# An antibody Fv against an SLH domain-containing protein

The starting design was an antibody Fv that could not be placed reliably on its target, an SLH domain-containing protein from Bacillota. All structures and binding changes described here were computed, not measured.

Target: MTREQMAVLLYRYAGYQMADTIDRAPLDSFPDSSKVSDWAYEAMSWAVAQGILTGSANGTVIMLNPTGSATRAELATVLMRYQER

Starting design: VH: DVQLQESGPSLVKPSQTLSLTCSVTGDLVSRKYWSWIRKFPGNRLEYMGYVNLSGSPYYNPSLKSRISITRDTSKNQYYLDLNSVTTEDTATYYCANYGPFYWGQGTLVTVSA VL: DIVLTQSPATLSVTPGNSVSLSCRASQSVKRFLHWYQQKSHESPRLLIKYGTELDSGIPSRFRGRGRGTRFRLSINSVETEDFGMYFCQQSFKSPHTFGGGTKLEIK

Computed backbone of the complex, before any changes:
């Protein structure tokens, strides 16, 4: 599962739970924002805005890494951040 | 349930600094990206900038080094400072979330001698 | 900066009729184009996000269409509460920019 797929699943889950999914963050400030699929952009923007999905470091640069694999540890972290909200 | 309220002077003299406060209720200022937008006479809107989750700002290049956006998480507020104003900075100033999908009430600031 | 050009500047309509408002972008904004309504002495109100998605609580007589550089906002059977200003806004590239607005007024 990619990181952007994980964001979409959580975004749909939050919508199903009647949670507020209106907030957005700028993605164009990340160097790899163009790699975010159109179908995932809204969910990624929401997840970043919520602090649920944080960028990954590549040296001094923070990347979205949308097509990267989501690890089990990363999924657990994202779910924990969502539940603590 | 989130509410945004602008406050500050309604009149500022040319060459001074315009300083506004946005008070946030119903959420924590640390939890969202927050922005400032202004509406000029004649209905032109300008996105001025935002502050992110860590307190780091983005500024519209058209405003260059004249603008500062900061926040105070202990007061649950964020701020706009616009230096060296002219009459062309007369506008209604809004605080809003990043999108901007929801907005404060707006405050008219007139720059006049 | 991406320039958004709205047309017409003013649109006069009799309630019950349908209208269509245009927003053209100087370069592609993909679907990152949003529509707002602003009535006198009120803050802007989000109507349509991402070109086509109706915001929660907005009546279904509002519809958004478009992608890339050409976008439209349609209002089927305009009601008296719909009169006011309409703005488009892009969130594809910083700085975000707004259109000049269309005034919807009673004929």
């Amino acid at each position: 599962m990619t990181r952007e797929q994980m964001a979409v699943l959580l975004y749909r889950y939050a919508g199903y739970q009647m949670a507020d999914t209106i907030d957005r963050a700028p993605l164009d400030s990340f160097p790899d924002s163009s790699k975010v699929s159109d179908w995932a952009y809204e969910a990624m923007s929401w997840a970043v805005a919520q602090g649920i999905l944080t960028g990954s470091a590549n040296g001094t640069v923070i990347m979205l890494n949308p097509t990267g694999s989501a690890t089990r540890a990363e999924l657990a972290t994202v779910l924990m951040r969502y539940q603590e909200r | 349930d989130v509410q945004l309220q602008e406050s500050g002077p309604s009149l500022v003299k040319p060459s001074q600094t315009l300083s506004l406060t946005c008070s946030v209720t119903g959420d924590l200022v640390s939890r969202k990206y927050w922005s400032w937008i202004r509406k000029f006479p004649g209905n032109r809107l300008e996105y001025m900038g935002y502050v992110n989750l860590s307190g780091s700002p983005y500024y519209n290049p058209s405003l260059k080094s004249r603008i500062s956006i900061t926040r105070d998480t202990s007061k649950n507020q964020y701020y706009l400072d616009l230096n060296s104003v002219t009459t062309e900075d007369t506008a209604t100033y809004y605080c809003a979330n990043y999108g901007p999908f929801y907005w404060g009430q707006g405050t008219l600031v007139t720059v006049s001698a | 900066d991406i320039v958004l050009t709205q047309s017409p500047a003013t649109l006069s309509v009799t309630p019950g009729n349908s209208v269509s408002l245009s927003c053209r972008a100087s370069q592609s904004v993909k679907r990152f184009l949003h529509w707002y309504q602003q009535k006198s002495h009120e803050s802007p109100r989000l109507l349509i996000k991402y070109g086509t998605e109706l915001d929660s609580g907005i009546p279904s007589r509002f519809r958004g269409r478009g992608r890339g550089t050409r976008f439209r906002l349609s209002i089927n059977s305009v009601e008296t509460e719909d009169f006011g200003m309409y703005f488009c806004q892009q969130s594809f590239k910083s700085p975000h920019t707004f259109g000049g607005g269309t005034k919807l007024e009673i004929k």

Binder residues carry H: (heavy chain) or L: (light chain), and target residues have no prefix. Numbering is sequential along each chain.

## 1. H:K32R + H:L53Y

H:K32 in CDR-H1 and H:L53 in CDR-H2 had no assignable contacts. The mutant was predicted to bind more loosely than the starting design and was dropped. It too lacked a dependable pose, so contacts could not explain the decline.

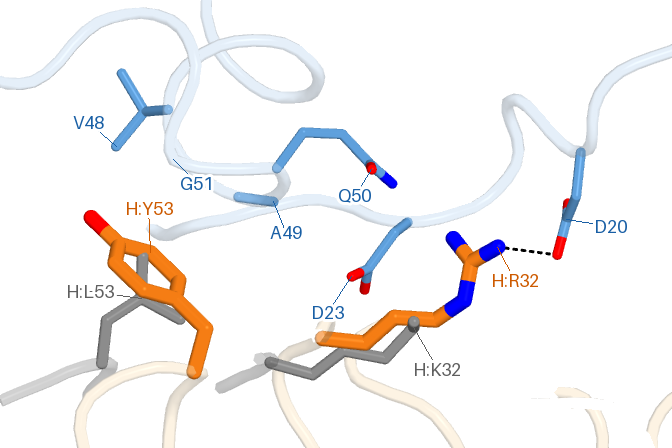
H:K32R + H:L53Y near D20, D23, A49 and Q50, with old side chains gray, new ones orange and target residues blue. Each close-up shows one of several predicted models, with close polar atoms joined by dashes; the text counts only contacts that most of the models share.

## 2. H:Y50N + L:K93E

Neither H:Y50 in CDR-H2 nor L:K93 in CDR-L3 had a known partner. When these mutations were introduced, predicted binding declined. No reliable pose emerged to show whether the lost ring or the reversed charge mattered, and the starting sequence remained the working design.

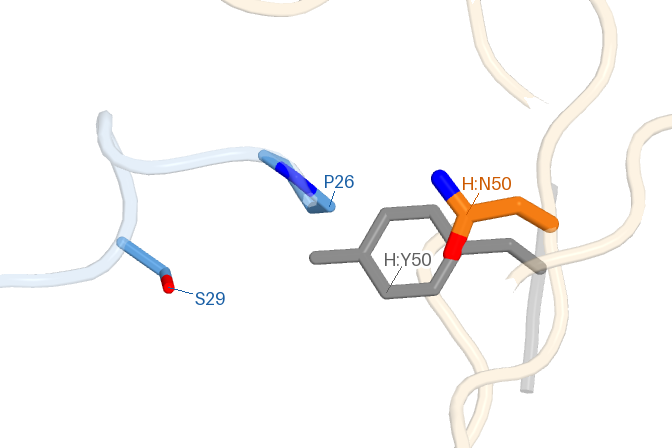
H:Y50N beside P26 and S29.

## 3. H:K32R + L:K30R + L:F92Y + L:S94T

These conservative mutations replaced residues with undefined contacts in CDR-H1, CDR-L1 and CDR-L3. Engagement was expected to be enhanced, and the mutant became the working design.

A defined interface appeared. H:R32 formed salt bridges with D20 and D23, and L:R30 formed one with D38. L:R30 and L:Y92 lay against Y41, while L:T94 hydrogen-bonded to D28 through both backbone and side chain. Arginine's guanidinium group pairs well with carboxylates and plausibly helped anchor both chains, although H:K32R had not sufficed in mutant 1.

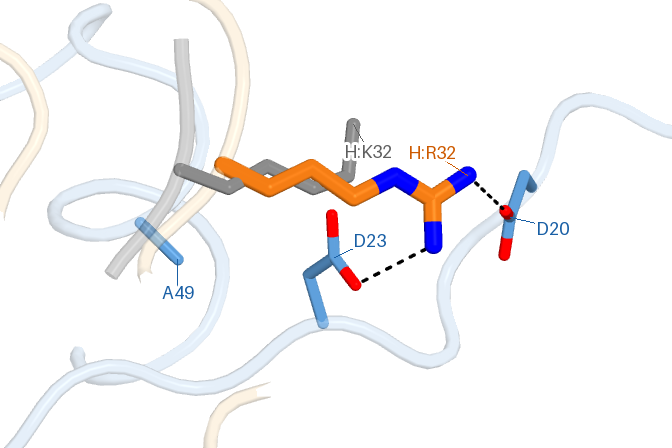
H:K32R with D20, D23 and A49.

## 4. H:P100Q + L:Y92F

H:P100 in CDR-H3 grazed I22, and L:Y92 rested on Y41. The mutant was predicted to bind much like the working design and was not adopted. H:Q100 found no lasting partner, while L:F92 still met Y41, suggesting that the ring mattered more than its hydroxyl.

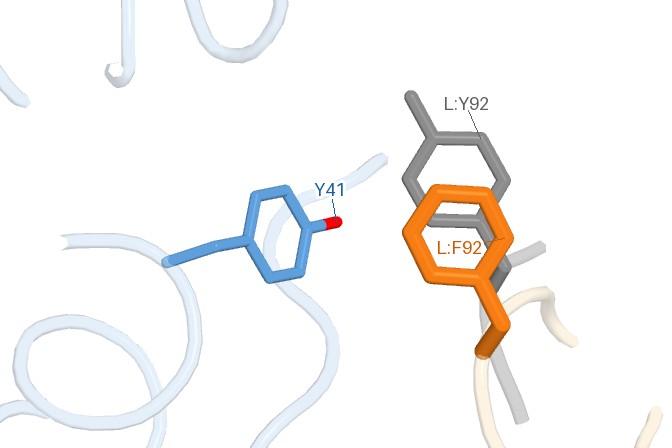
L:Y92F beside Y41.

## 5. H:Y33P + L:E53Y

H:Y33 covered A25, P26 and A49, while L:E53 in CDR-L2 sat near the similarly charged E42. When both were replaced, predicted binding declined sharply, and the mutant was discarded. Its placement became uncertain. Proline removed a broad aromatic surface and may have distorted CDR-H1, outweighing any relief of charge repulsion.

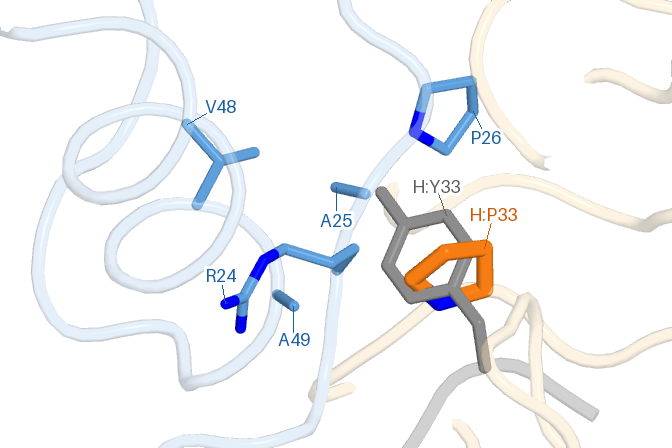
H:Y33P with A25, P26 and A49.

## 6. H:R31L + H:R32K + L:R30L + L:T94S

H:R31 lay near R85, H:R32 paired with D20 and D23, L:R30 paired with D38, and L:T94 bonded to D28. With these mutations, engagement was expected to be severely impaired, and the working design stood. No clear pose survived, probably because all three aspartate-binding residues were altered together.

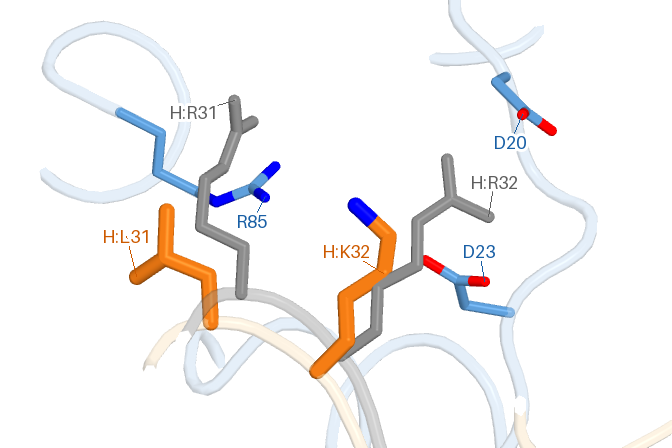
H:R31L + H:R32K with D20, D23 and R85.

## 7. H:R32T + H:Y50I + L:K49L + L:T94N

H:R32 and L:T94 held their aspartates, H:Y50 leaned on P26, and the framework residue L:K49 brushed I22. The mutant was predicted to bind far more loosely and was rejected. It could not be placed reliably. Losing the H:R32 salt bridges was one plausible cause among several.

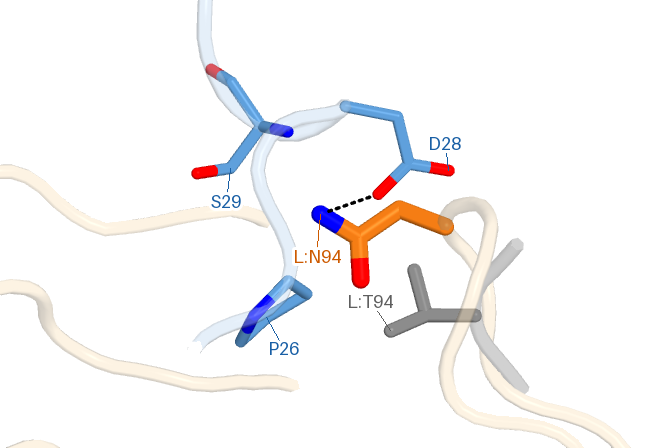
L:T94N near P26, D28 and S29.

## 8. H:R31I + H:G99R

H:R31 faced the positive R85, and H:G99 lightly touched I22 and R24. When this pair entered the working design, computed binding fell steeply, and neither mutation was kept. The pose was no longer defined. A bulky cation beside R24 may have caused crowding and repulsion, though H:R31I could also have contributed.

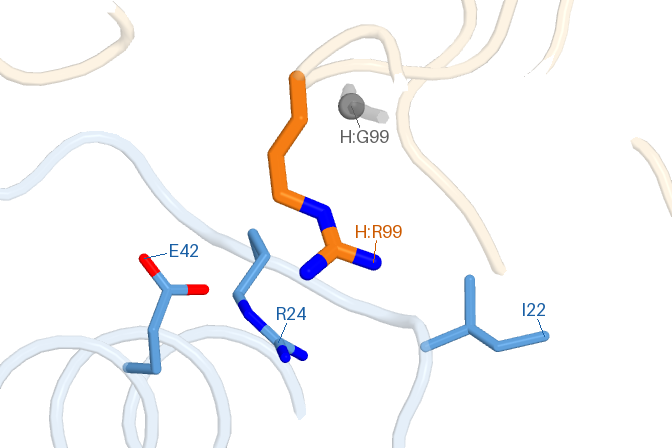
H:G99R among I22, R24 and E42.

## 9. H:R31W + L:Y92K

H:R31 neighboured R85, and L:Y92 made its aromatic contact with Y41. Once the binder took on these mutations, its modelled engagement was greatly impaired, so they were dropped. No dependable pose remained. Since phenylalanine had been tolerated in place of L:Y92, losing the ring was a reasonable suspect, as was the bulk of H:W31.

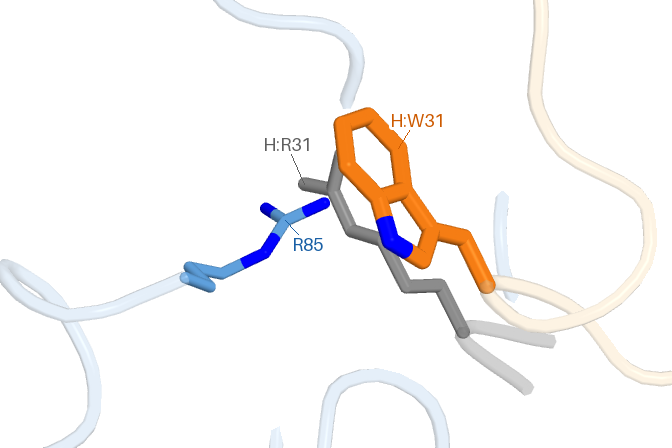
H:R31W beside R85.

## 10. H:Y98V + H:G99L

In CDR-H3, H:Y98 spanned R24, A25 and P26, while H:G99 scarcely reached I22 and R24. The mutant was predicted to bind more tightly and became the working design.

H:V98 kept only the P26 contact, H:L99 packed against R24, and L:T94 now reached P26 too. Two aliphatic side chains may have fitted the proline ring and the arginine's hydrocarbon stem better than one large ring beside a glycine.

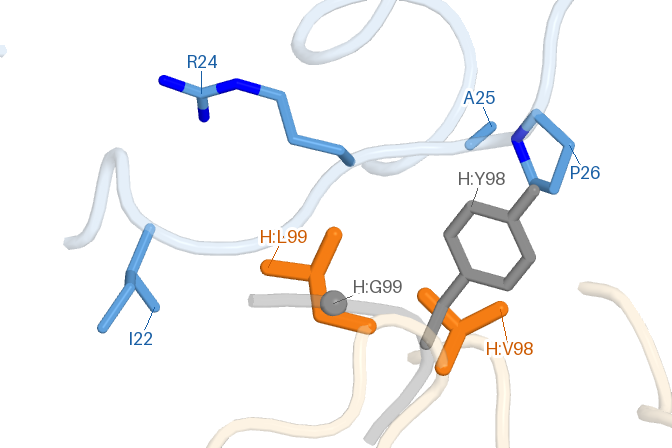
H:Y98V + H:G99L along I22, R24, A25 and P26.

## 11. H:F101W + L:F32M

H:F101 rested on I22, and L:F32 in CDR-L1 contacted Y41 and E42. When both mutations were introduced, predicted binding improved, and they were carried forward.

H:W101 covered both I22 and R24, and H:Y102 gained a hydrogen bond to D23. L:M32 retained only Y41, and L:R31 lost a salt bridge with E42. The indole's wider reach may have outweighed these losses.

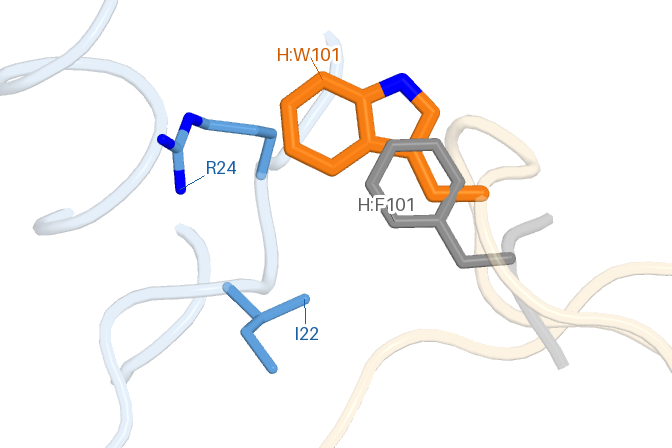
H:F101W with I22 and R24.

## 12. H:L99Q + L:E53Q + L:K93R + L:T94I

H:L99 lay on R24, L:E53 was near E42, L:K93 skimmed D28, and L:T94 engaged P26 and D28. Engagement was expected to be impaired in this mutant, which was set aside.

H:Q99 still met R24, L:Q53 removed the like-charge pairing, and L:R93 packed against D28. L:I94 kept its packing and backbone hydrogen bond but lacked a hydroxyl for D28. That missing bond, or the greater polarity of H:Q99, may have caused the decline.

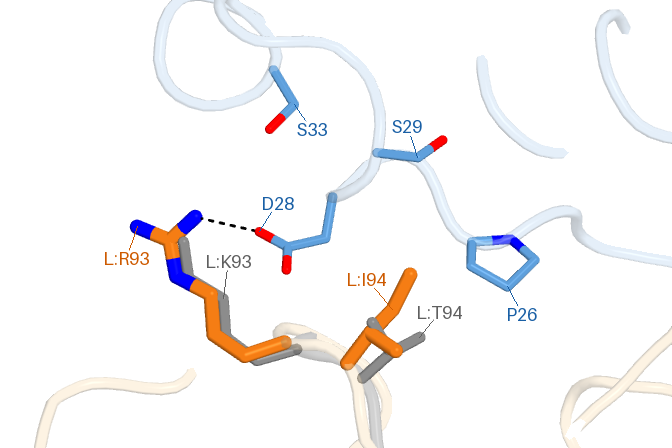
L:K93R + L:T94I near P26, D28, S29 and S33.

## 13. H:R32K + H:Y33S + H:L99G + L:T94S

H:R32 bridged D20 and D23, H:Y33 covered the patch around P26, H:L99 met R24, and L:T94 held D28. The mutant was predicted to bind much more loosely and was not retained. Its pose was unresolved. Every side chain had shrunk, and preserving a charge and a hydroxyl apparently could not offset the lost surface.

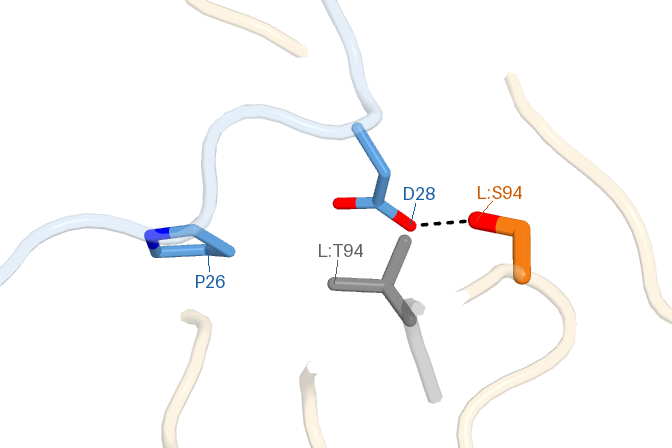
L:T94S beside P26 and D28.

## 14. H:L99D + L:R30D + L:Y92R + L:K93Q

H:L99 contacted R24, L:R30 engaged V36, D38 and Y41, L:Y92 adjoined Y41, and L:K93 just reached D28. When these mutations were made, predicted binding dropped markedly, leaving the working design unchanged.

H:D99 bonded to the R24 backbone but sat close to the negative D23, and L:D30 could not form the D38 salt bridge. L:R92 hydrogen-bonded to Y41, while L:Q93 stayed peripheral. Placing carboxylates near two acidic sites probably cost more than the new bonds repaid.

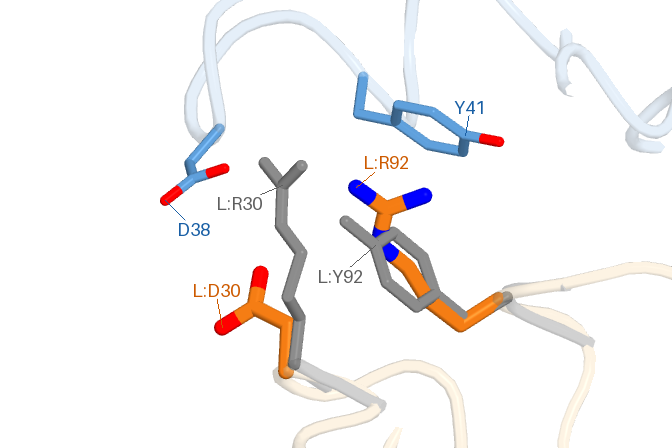
L:R30D + L:Y92R near D38 and Y41, with the old binder laid onto the new pose.

## 15. H:L99A + H:Y102I

H:L99 rested on R24, while H:Y102 packed against I22 and D23 and hydrogen-bonded to the latter. With this pair, engagement was expected to be enhanced, and both mutations were kept.

H:A99 still reached R24, H:I102 contacted I22, and H:N97 moved its hydrogen bond from D23 to the I22 backbone. Smaller nonpolar side chains may have let CDR-H3 settle more snugly, although L:K49 now approached the positive R24.

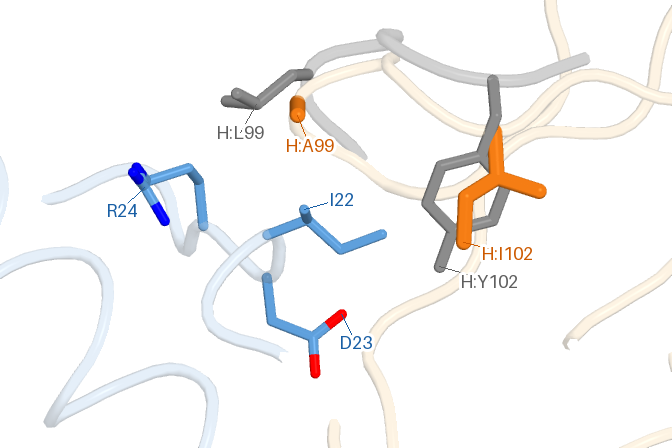
H:L99A + H:Y102I with I22, D23 and R24.

## The final design

Mutant 15 was the best overall, with far stronger predicted binding than the start and an interface modelled with moderate confidence. It carried H:K32R + H:Y98V + H:G99A + H:F101W + H:Y102I + L:K30R + L:F32M + L:F92Y + L:S94T.

Final design: VH: DVQLQESGPSLVKPSQTLSLTCSVTGDLVSRRYWSWIRKFPGNRLEYMGYVNLSGSPYYNPSLKSRISITRDTSKNQYYLDLNSVTTEDTATYYCANVAPWIWGQGTLVTVSA VL: DIVLTQSPATLSVTPGNSVSLSCRASQSVRRMLHWYQQKSHESPRLLIKYGTELDSGIPSRFRGRGRGTRFRLSINSVETEDFGMYFCQQSYKTPHTFGGGTKLEIK

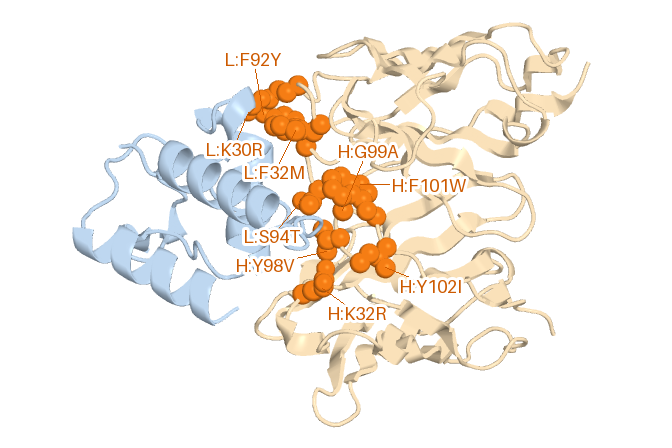
The final complex, with the target pale blue, the binder pale orange and side chains that differ from the start as orange spheres.

## What the target wants

Because mutations always came in groups, individual preferences remained inferences. At the acidic sites, the predictions favoured arginine at H:32 for D20 and D23, arginine at L:30 for D38, and threonine at L:94 for D28. They also favoured an aromatic ring at L:92 against Y41, and tyrosines at H:33 and H:50 around P26. Along I22, R24 and P26, they preferred a largely nonpolar CDR-H3, with compact side chains at H:98, H:99 and H:102 and tryptophan at H:101.

The predictions disfavoured combinations that shortened the anchoring arginines, removed the rings at H:33, H:50 or L:92, put an acid opposite D38, or placed a charged or polar side chain at H:99.